The target is a bacterial GlcNAc-PI de-N-acetylase.

Target sequence: MAVRKQTTLDLSKQRLLIIAPHPDDEVIGCGGLMVRVKEEGGKVYVLIMTVGDTNDFSKTGYSSQKERMKEIDDVANYFRLDGCHVALGGNSNHLRLDQQAQLDLISIIERGTPVSIETVKPTMILFPQLTSYNQDHRAATRAAFAACRPASRRYKSLPKLILSYEEAADQWSLEHLPPVNFFVGISARHLHKKISGLRLYQSQWRARANPRSAKALAGLAALRGAQTGVNLAEAFFCQRFLA

Starting nanobody, numbered sequentially along the chain: QVQLQESGGGLVQPGSSLRLSCAASGFDFDKYSMHWVRQAPGKGPEWVSIIKAKDGETNYATSVKGRFSISRDNPSKTLYLQMNSLRPEDSAVYYCARSVSKRNYFVLGFDGYDYRGQGTQVTVSS

Predicted structure:
């Protein structure tokens, strides 16, 4: 079934920039949307804010930065991304984005990388919910939000659509979560590709009863689809939309 | 195995031009997108420009667009950066860097990169 016939937003014209605090956030939050945009002829760019050595559930109990970089390359190829960049490598930055100068994070997102706002001029920018328990998610989102601050379009590229994506684990919050108010219908095939792509982050893949499991991702997509009269959807909080 | 060597830096006055070169070896140069990045003292790395492998498409950071021009010569395995109208804020160590893969991705991180050279110093002062 062609979900495109039921939408008022022409995804073939869209240039997405997804801000991912860590590798996998872009797939968890936006994987179905990424597949849809690419299949419909749009462009997708990903800025991963940081990566480092990571404890995991593999036999060794950790994943090296080099292994994580290979996973990122595999995922970028799988989704046929138009660009992907890792801004801050190394253990001095990983899980420590909240300790970086906010101006530096803003500069990275706004203009300091090959996929930054001023470089690729996205029509849509996506970043995590601010209410996440994760300090890197909060830091990246605050910087991305500031990078999209109101200004004259004469001086600054302003994406017309600014969305916060959700992750099941990010619902664990001490703050009231803003309700989702922007929905992108996806097909079962889009969801399958999202989950298959997420599994390429092999070092991070673990058993069911996990917010990142295939079952959790499918359940959230079904819930969000039901809210809008379609079988499956990804949902977002819209920060700003200029039609 | 991958080796990149930058040259052409120096001390110049504001408004001057410089041309940086990067000699590449140990990989299929024409199959990889190539970048220029720079790092000023006490600052994080800053991306400057890309030239893509497949279609030769170029792009630039806004701070240098209109003043800098990236080019490559695949037979000689050499990358260039023509820098015009130099400003004091362009002072930095300039590095060339290869993309992580042949698939024309912008996967580039400074910490832990195996695919950059030692850099060449550019100093712009009156």
């Amino acid at each position: 079934m062609a979900v495109r016939k039921q939408t008022t937003l022409d995804l073939s014209k869209q240039r997405l920039l997804i801000i991912a605090p860590h590798p996998d956030d872009e797939v968890i939050g936006c994987g179905g949307l990424m597949v849809r945009v690419k299949e419909e002829g749009g462009k997708v760019y990903v800025l991963i804010m940081t990566v480092g050595d990571t404890n995991d559930f593999s036999k060794t109990g950790y994943s090296s930065q080099k292994e994580r970089m290979k996973e990122i390359d595999d995922v970028a190829n799988y989704f046929r991304l138009d660009g992907c960049h890792v801004a801050l490598g190394g253990n001095s930055n990983h899980l420590r984005l909240d300790q970086q100068a906010q101006l530096d994070l803003i500069s990275i997102i706004e203009r300091g990388t090959p996929v930054s706002i001023e470089t690729v001029k996205p029509t849509m920018i996506l970043f995590p919910q601010l209410t996440s328990y994760n300090q890197d998610h909060r830091a990246a989102t605050r910087a991305a939000f500031a990078a999209c601050r109101p200004a004259s379009r004469r001086y600054k590229s302003l994406p017309k659509l600014i969305l916060s994506y959700e992750e099941a684990a990010d619902q664990w919050s001490l703050e009231h979560l803003p309700p989702v108010n922007f929905f992108v219908g996806i097909s079962a095939r889009h969801l399958h590709k999202k989950i298959s792509g997420l599994r390429l982050y092999q070092s991070q893949w673990r058993a069911r009863a996990n917010p990142r499991s295939a079952k959790a991702l499918a359940g959230l997509a079904a819930l969000r689809g039901a809210q809008t009269g379609v079988n499956l959807a990804e949902a977002f909080f819209c920060q700003r939309f200029l039609a | 195995q991958v080796q990149l060597q930058e040259s052409g830096g120096g001390l110049v006055q504001p408004g001057s031009s410089l041309r940086l070169s990067c000699a590449a070896s140990g990989f299929d140069f024409d199959k990889y997108s190539m970048h220029w990045v720079r790092q000023a003292p006490g600052k994080g790395p800053e991306w400057v420009s890309i030239i893509k492998a497949k279609d030769g498409e170029t792009n630039y950071a806004t701070s240098v667009k209109g003043r800098f021009s990236i080019s490559r010569d695949n037979p000689s395995k050499t990358l260039y950066l023509q820098m015009n109208s130099l400003r004091p804020e362009d002072s930095a160590v300039y590095y060339c860097a290869r993309s992580v893969s042949k698939r024309n991705y912008f996967v580039l991180g400074f910490d832990g990169y195996d695919y950059r050279g030692q850099g060449t110093q550019v100093t712009v002062s009156s």

Every structure and binding outcome here is predicted, not measured.

## Trial 1: CDR2 and CDR3

Q: Tighter or looser binding after the nanobody replacements N59D, S101N, Y105G and G112N?

A: Far looser, the prediction says. Binder S101 originally hydrogen-bonds to target D73, while the other three only brush the surface. The variant finds no reliable placement, so the cause is unclear. The starting design remains the current lead.

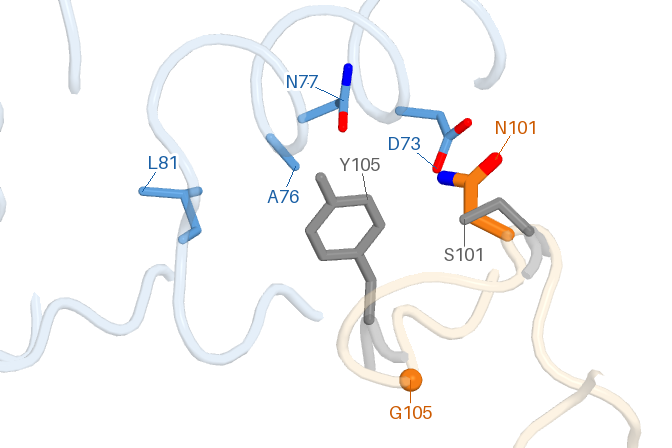
Y105G and S101N, overlaid on the earlier pose near target D73, A76 and N77, with old side chains gray, new ones orange and target residues blue. Dashes in these pictures mark polar contacts in a single prediction; the text goes by what most predictions agree on, which may be fewer bonds.

## Trial 2: Along CDR3

Q: After V107I, L108T, D111Q and G112D, how well does the nanobody bind?

A: Probably less well, as modelled. Binder I107 settles against target I72, D73, A76 and C84, and binder T108 pairs its backbone with target C84 and V86. Position 111, however, loses its hydrogen bond to target N93. The added contacts do not explain the decline.

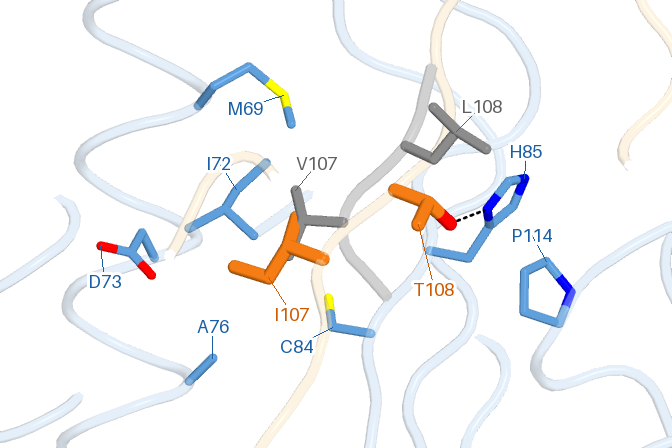
L108T and V107I beside target I72, D73, C84 and H85.

## Trial 3: Changing charges

Q: True or false: N59H, R103D, V107T and D111T change binding very little?

A: True, by prediction. The nanobody docks differently, giving up the contact between its R103 and target N77. Position 111 trades its bond to target N93 for backbone pairing with target V86, so gains may offset losses. The current lead stays.

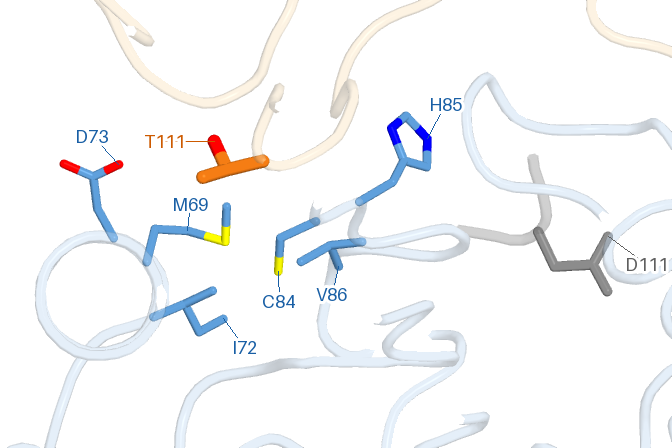
D111T near target H85 and V86, with the old binder overlaid on the new pose.

## Trial 4: Hydrophobic side chains

Q: Which way does affinity move with R103V, Y105F, D111L and Y113F?

A: Predicted affinity moves downward. In a shifted pose, binder F105 rests against target D73, but positions 103, 111 and 113 disengage. Leucine's side chain cannot reproduce the hydrogen bond from binder D111 to target N93, which may contribute.

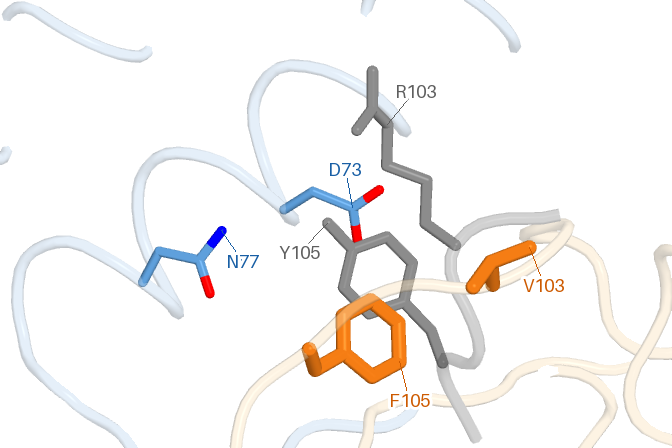
Y105F and R103V near target D73 and N77, with the two binders overlaid.

## Trial 5: Across CDR3

Q: Do S101V, Y105H, G109I and D114L make the nanobody stick better?

A: No, predicted binding stays roughly level. Valine lacks the hydroxyl of binder S101, and the bond to target D73 disappears. As the pose shifts, binder I109 and W47 gain backbone bonds to target A87 and R111, respectively, perhaps compensating. Nothing carries forward.

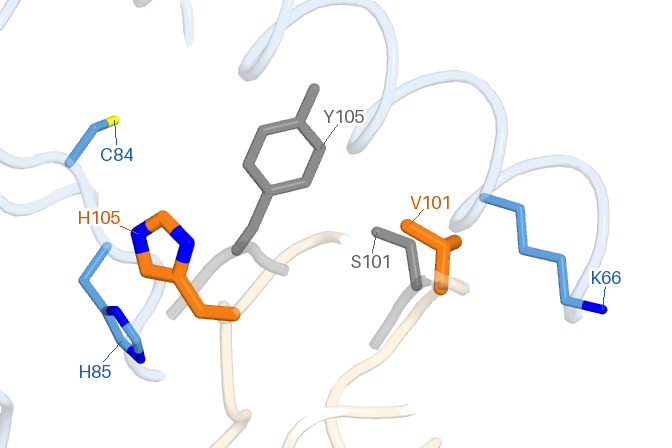
Y105H and S101V near target K66, C84 and H85, with the two binders overlaid.

## Trial 6: Arginine, leucine and tyrosines

Q: Tighter or looser after N59R, R103L, L108Y and G112Y?

A: Much looser, by prediction. Beforehand, binder R103 leans on target N77 and the others make glancing contacts. Afterward, no credible docking emerges. Added bulk could be responsible, but no replacement can be singled out.

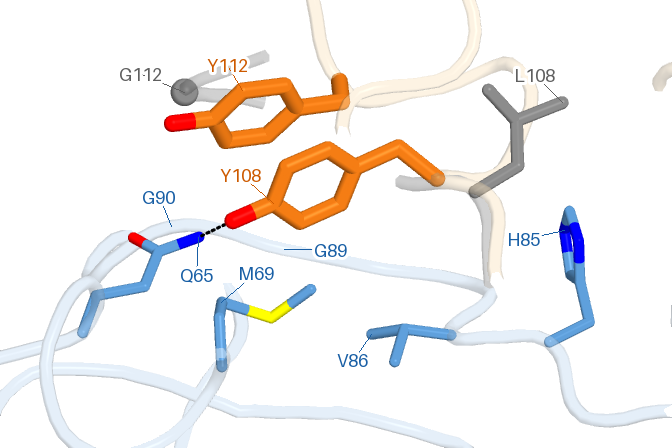
L108Y and G112Y with target Q65, M69, H85 and V86.

## Trial 7: Position 103

Q: After R103Y alone, how well does the nanobody bind?

A: Probably less well, as computed. Tyrosine fails to keep arginine's contact with target N77, suggesting that a flexible, polar side chain suits that amide in this pose. Trial 3 tolerates aspartate here, but with other replacements and different docking.

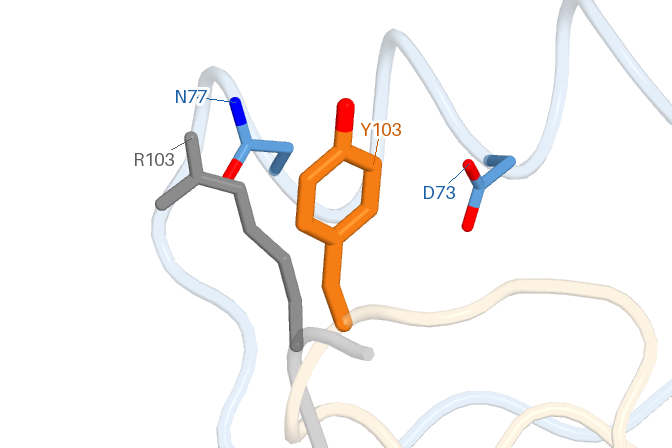
R103Y beside target D73 and N77.

## Trial 8: Conservative replacements

Q: True or false: V107L and Y113F change binding very little?

A: False; predicted binding improves, and this becomes the current lead. The contacts hardly explain why. Binder L107 grazes target C84 and H85 much as valine does, and binder F113 loses tyrosine's faint contacts. Elsewhere, binder H35 now meets target P114.

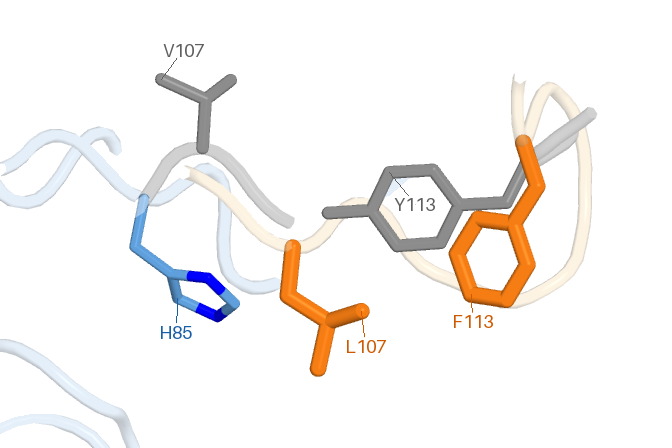
V107L and Y113F with target H85, the old binder overlaid on the new pose.

## Trial 9: Positions 102 to 106

Q: Which way does affinity move with K102P, R103V, N104S and F106I?

A: Sharply downward, in the prediction. Binder S104 gains a hydrogen bond to target D73, but position 106 exchanges backbone pairing with target C84 for packing there and on target I72 and D73. The pose shifts, and binder N59 releases target T119. Proline's rigidity may help distort the loop.

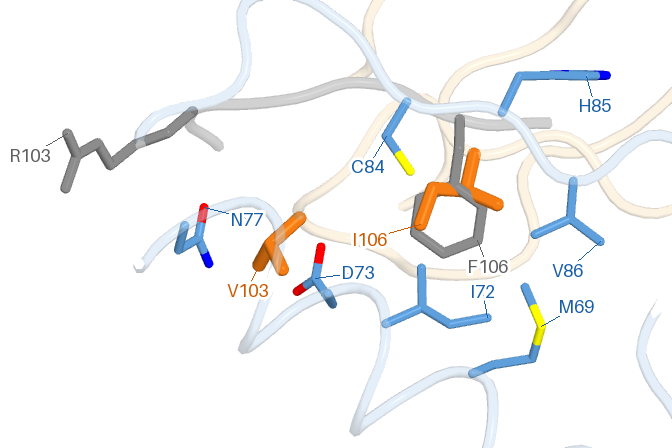
F106I and R103V near target I72, D73, N77 and C84.

## Trial 10: Position 100

Q: Does V100Y make the nanobody stick better?

A: Yes, predicted binding improves, and V100Y joins the current lead. Valine lies against target D73; tyrosine keeps that contact and also reaches target M69. This lone replacement earns the credit, plausibly because a broad aromatic ring packs well against methionine.

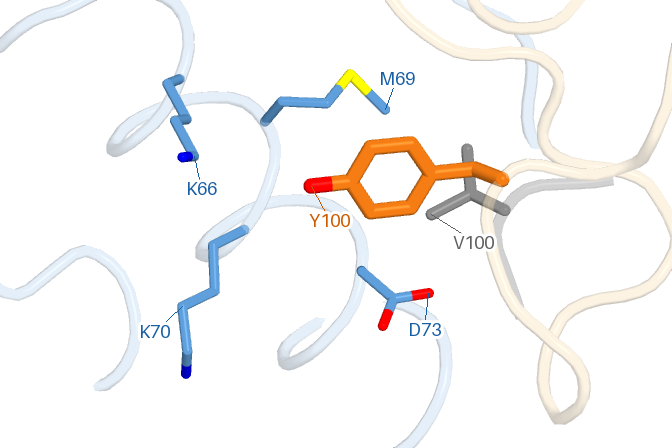
V100Y beside target K66, M69, K70 and D73.

## Trial 11: Moving a ring

Q: Tighter or looser after Y100I and L108F?

A: Looser, as modelled. Isoleucine only skims target M69 and D73, which tyrosine covers. Position 108 moves from target H85 to M69, and binder L107 loses its packing against the target helix. Either replacement could drive the shift, and neither is kept.

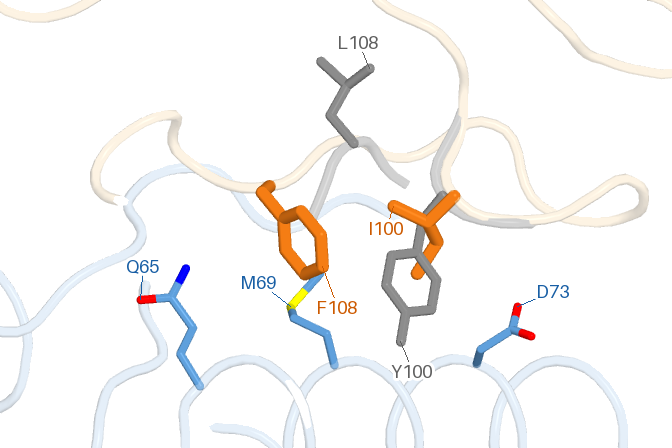
L108F and Y100I near target Q65, M69 and D73, with the two binders overlaid.

## Trial 12: Small and acidic residues

Q: After S99D, G109A, D111G and D114E, how well does the nanobody bind?

A: Probably better, by prediction, and all four enter the current lead. Alanine's methyl group turns glancing contact with target M69 and V86 into hydrophobic packing. Position 111 swaps light contacts around target A87 for a backbone hydrogen bond to target Q65, perhaps helped by glycine's flexibility. Binder D99 and E114 make no lasting contact, though individual contributions cannot be separated.

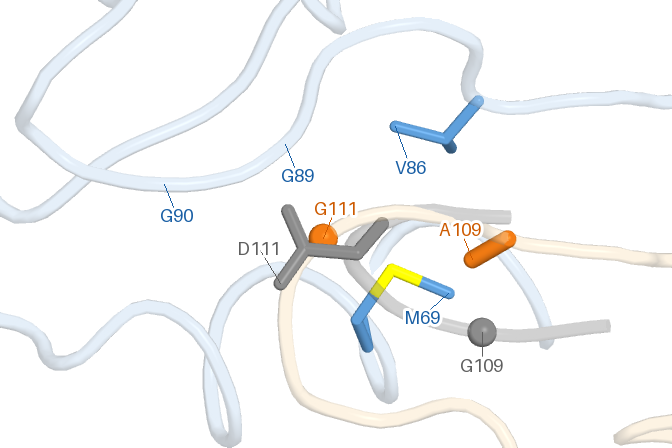
G109A and D111G near target M69, V86, G89 and G90.

## Trial 13: Positions 109 and 111

Q: True or false: A109Y and G111R change binding very little?

A: True, as computed. Binder Y109 keeps alanine's partners and adds target V51 and G89, while position 111 leaves target Q65 for L88. However, binder F110 loses its hold on target H85 and V86, and binder Y100 leaves target D73. The trade appears even, and the current lead stands.

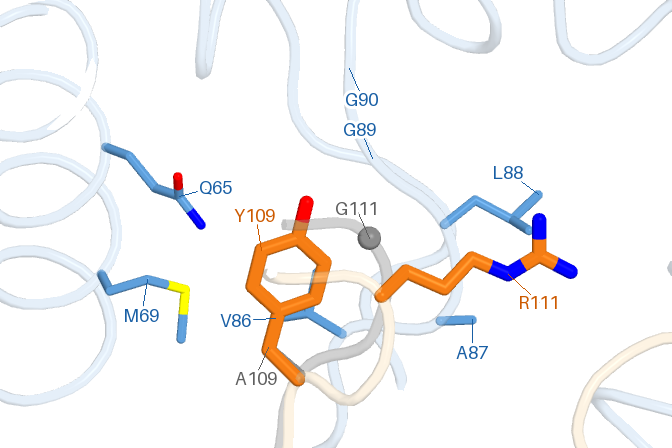
A109Y and G111R near target M69, V86, L88 and G89.

## Trial 14: Aspartates, phenylalanine and proline

Q: Which way does affinity move with N59D, F106D, L108F and A109P?

A: Predicted affinity falls steeply. Binder F106 nestles among target Y45, G83, P114 and V115, a largely hydrophobic patch that presumably disfavors aspartate. In the variant's different pose, positions 59 and 106 disengage and position 108 loses its backbone pairing, although binder P109 picks up target C84 and P114.

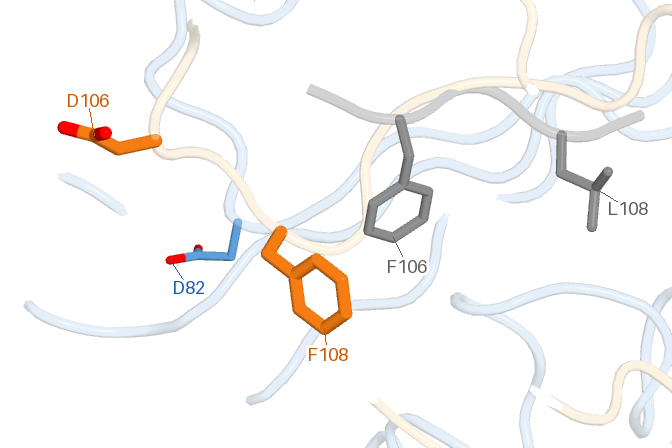
F106D and L108F near target D82, with the two binders overlaid.

## Trial 15: Shorter side chains

Q: Do F106A and L107G make the nanobody stick better?

A: No, modelled binding weakens. Position 106 leaves its hydrophobic patch, and position 107 lets go of target M69, I72, D73 and C84. The pose shifts, probably because alanine and glycine are too small to cover these surfaces.

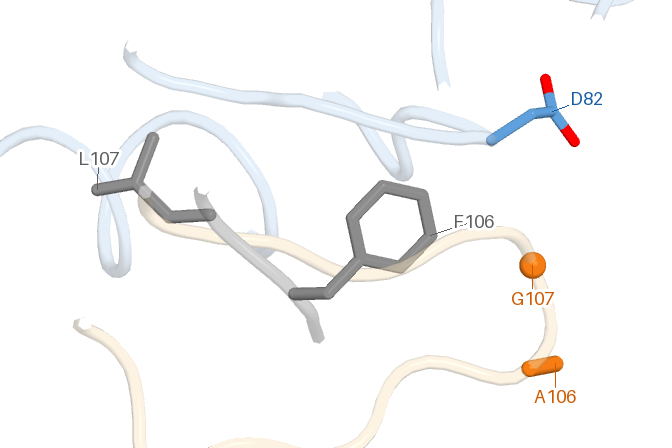
F106A and L107G near target D82, with the two binders overlaid.

## Trial 16: Four neighbors

Q: Tighter or looser after Y105R, F106R, L107T and L108F?

A: Looser, the prediction says. Binder R105 forms a salt bridge with target D73 in place of tyrosine's hydrogen bonds. But the nanobody docks differently, and positions 106 to 108 retain only glancing contacts. The charge pair apparently cannot repay the lost packing and backbone bonds.

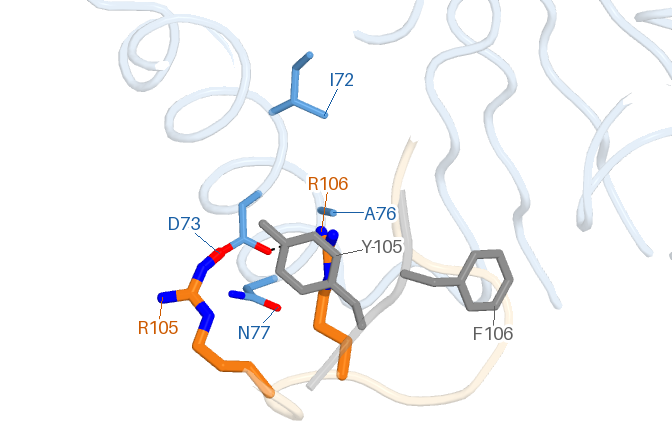
F106R and Y105R near target D73, A76 and N77, with the two binders overlaid.

## Trial 17: Positions 100 to 113

Q: After Y100E, A109L, G111Y and F113L, how well does the nanobody bind?

A: Probably far less well, as modelled. Binder L109 keeps alanine's contacts, and binder Y111 moves from target Q65 to A87, L88 and G89. Yet positions 100 and 113 both lose aromatic packing on target M69. The new glutamate may also repel target D73, whose bond to binder S101 disappears.

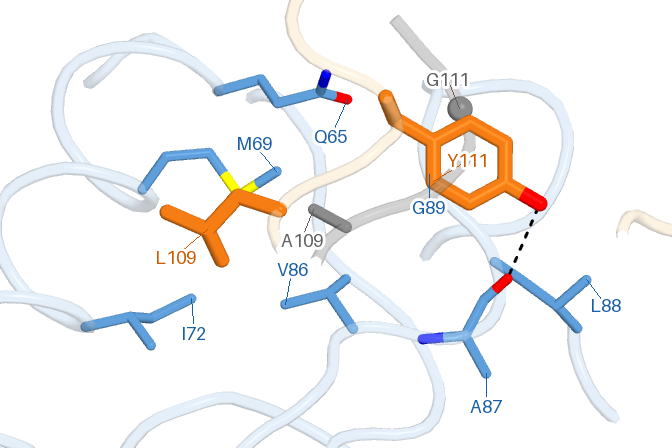
G111Y and A109L near target M69, V86, A87 and L88.

## The final design

The best design comes from trial 12 and is predicted to bind far better than the start. It carries S99D, V100Y, V107L, G109A, D111G, Y113F and D114E.

Final sequence: QVQLQESGGGLVQPGSSLRLSCAASGFDFDKYSMHWVRQAPGKGPEWVSIIKAKDGETNYATSVKGRFSISRDNPSKTLYLQMNSLRPEDSAVYYCARDYSKRNYFLLAFGGFEYRGQGTQVTVSS

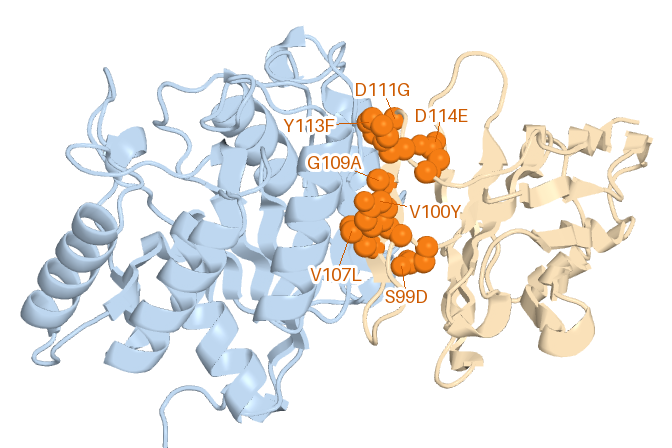
The final complex, with the target pale blue, the binder pale orange and side chains that differ from the start as orange spheres.

## What this target wants

The predictions favor a CDR3 that pairs with a target strand while covering the neighboring helix. Binder F106, L108 and F110 supply backbone bonds along target C84, V86 and G89. Hydrophobic side chains accompany them: binder F106 fills the patch around target Y45 and P114, binder L107 meets the helix, and binder L108 covers target H85.

The predictions also favor an aromatic ring at binder position 100 against target M69, the only gain traced to a single replacement. Binder F113 meets the same methionine. Polar groups on binder S101, Y105 and R103 hydrogen-bond to target D73 and N77. Small residues suffice at 109 and 111, although one larger pair is tolerated. Outside CDR3, binder W47, N59 and T62 hold the target between G112 and T119.

The predictions disfavor shrinking positions 106 and 107 together, charging 106, removing the ring at 100, and placing tyrosine at 103 or an aromatic at 108. Most of these warnings come from grouped replacements, so they remain inferences.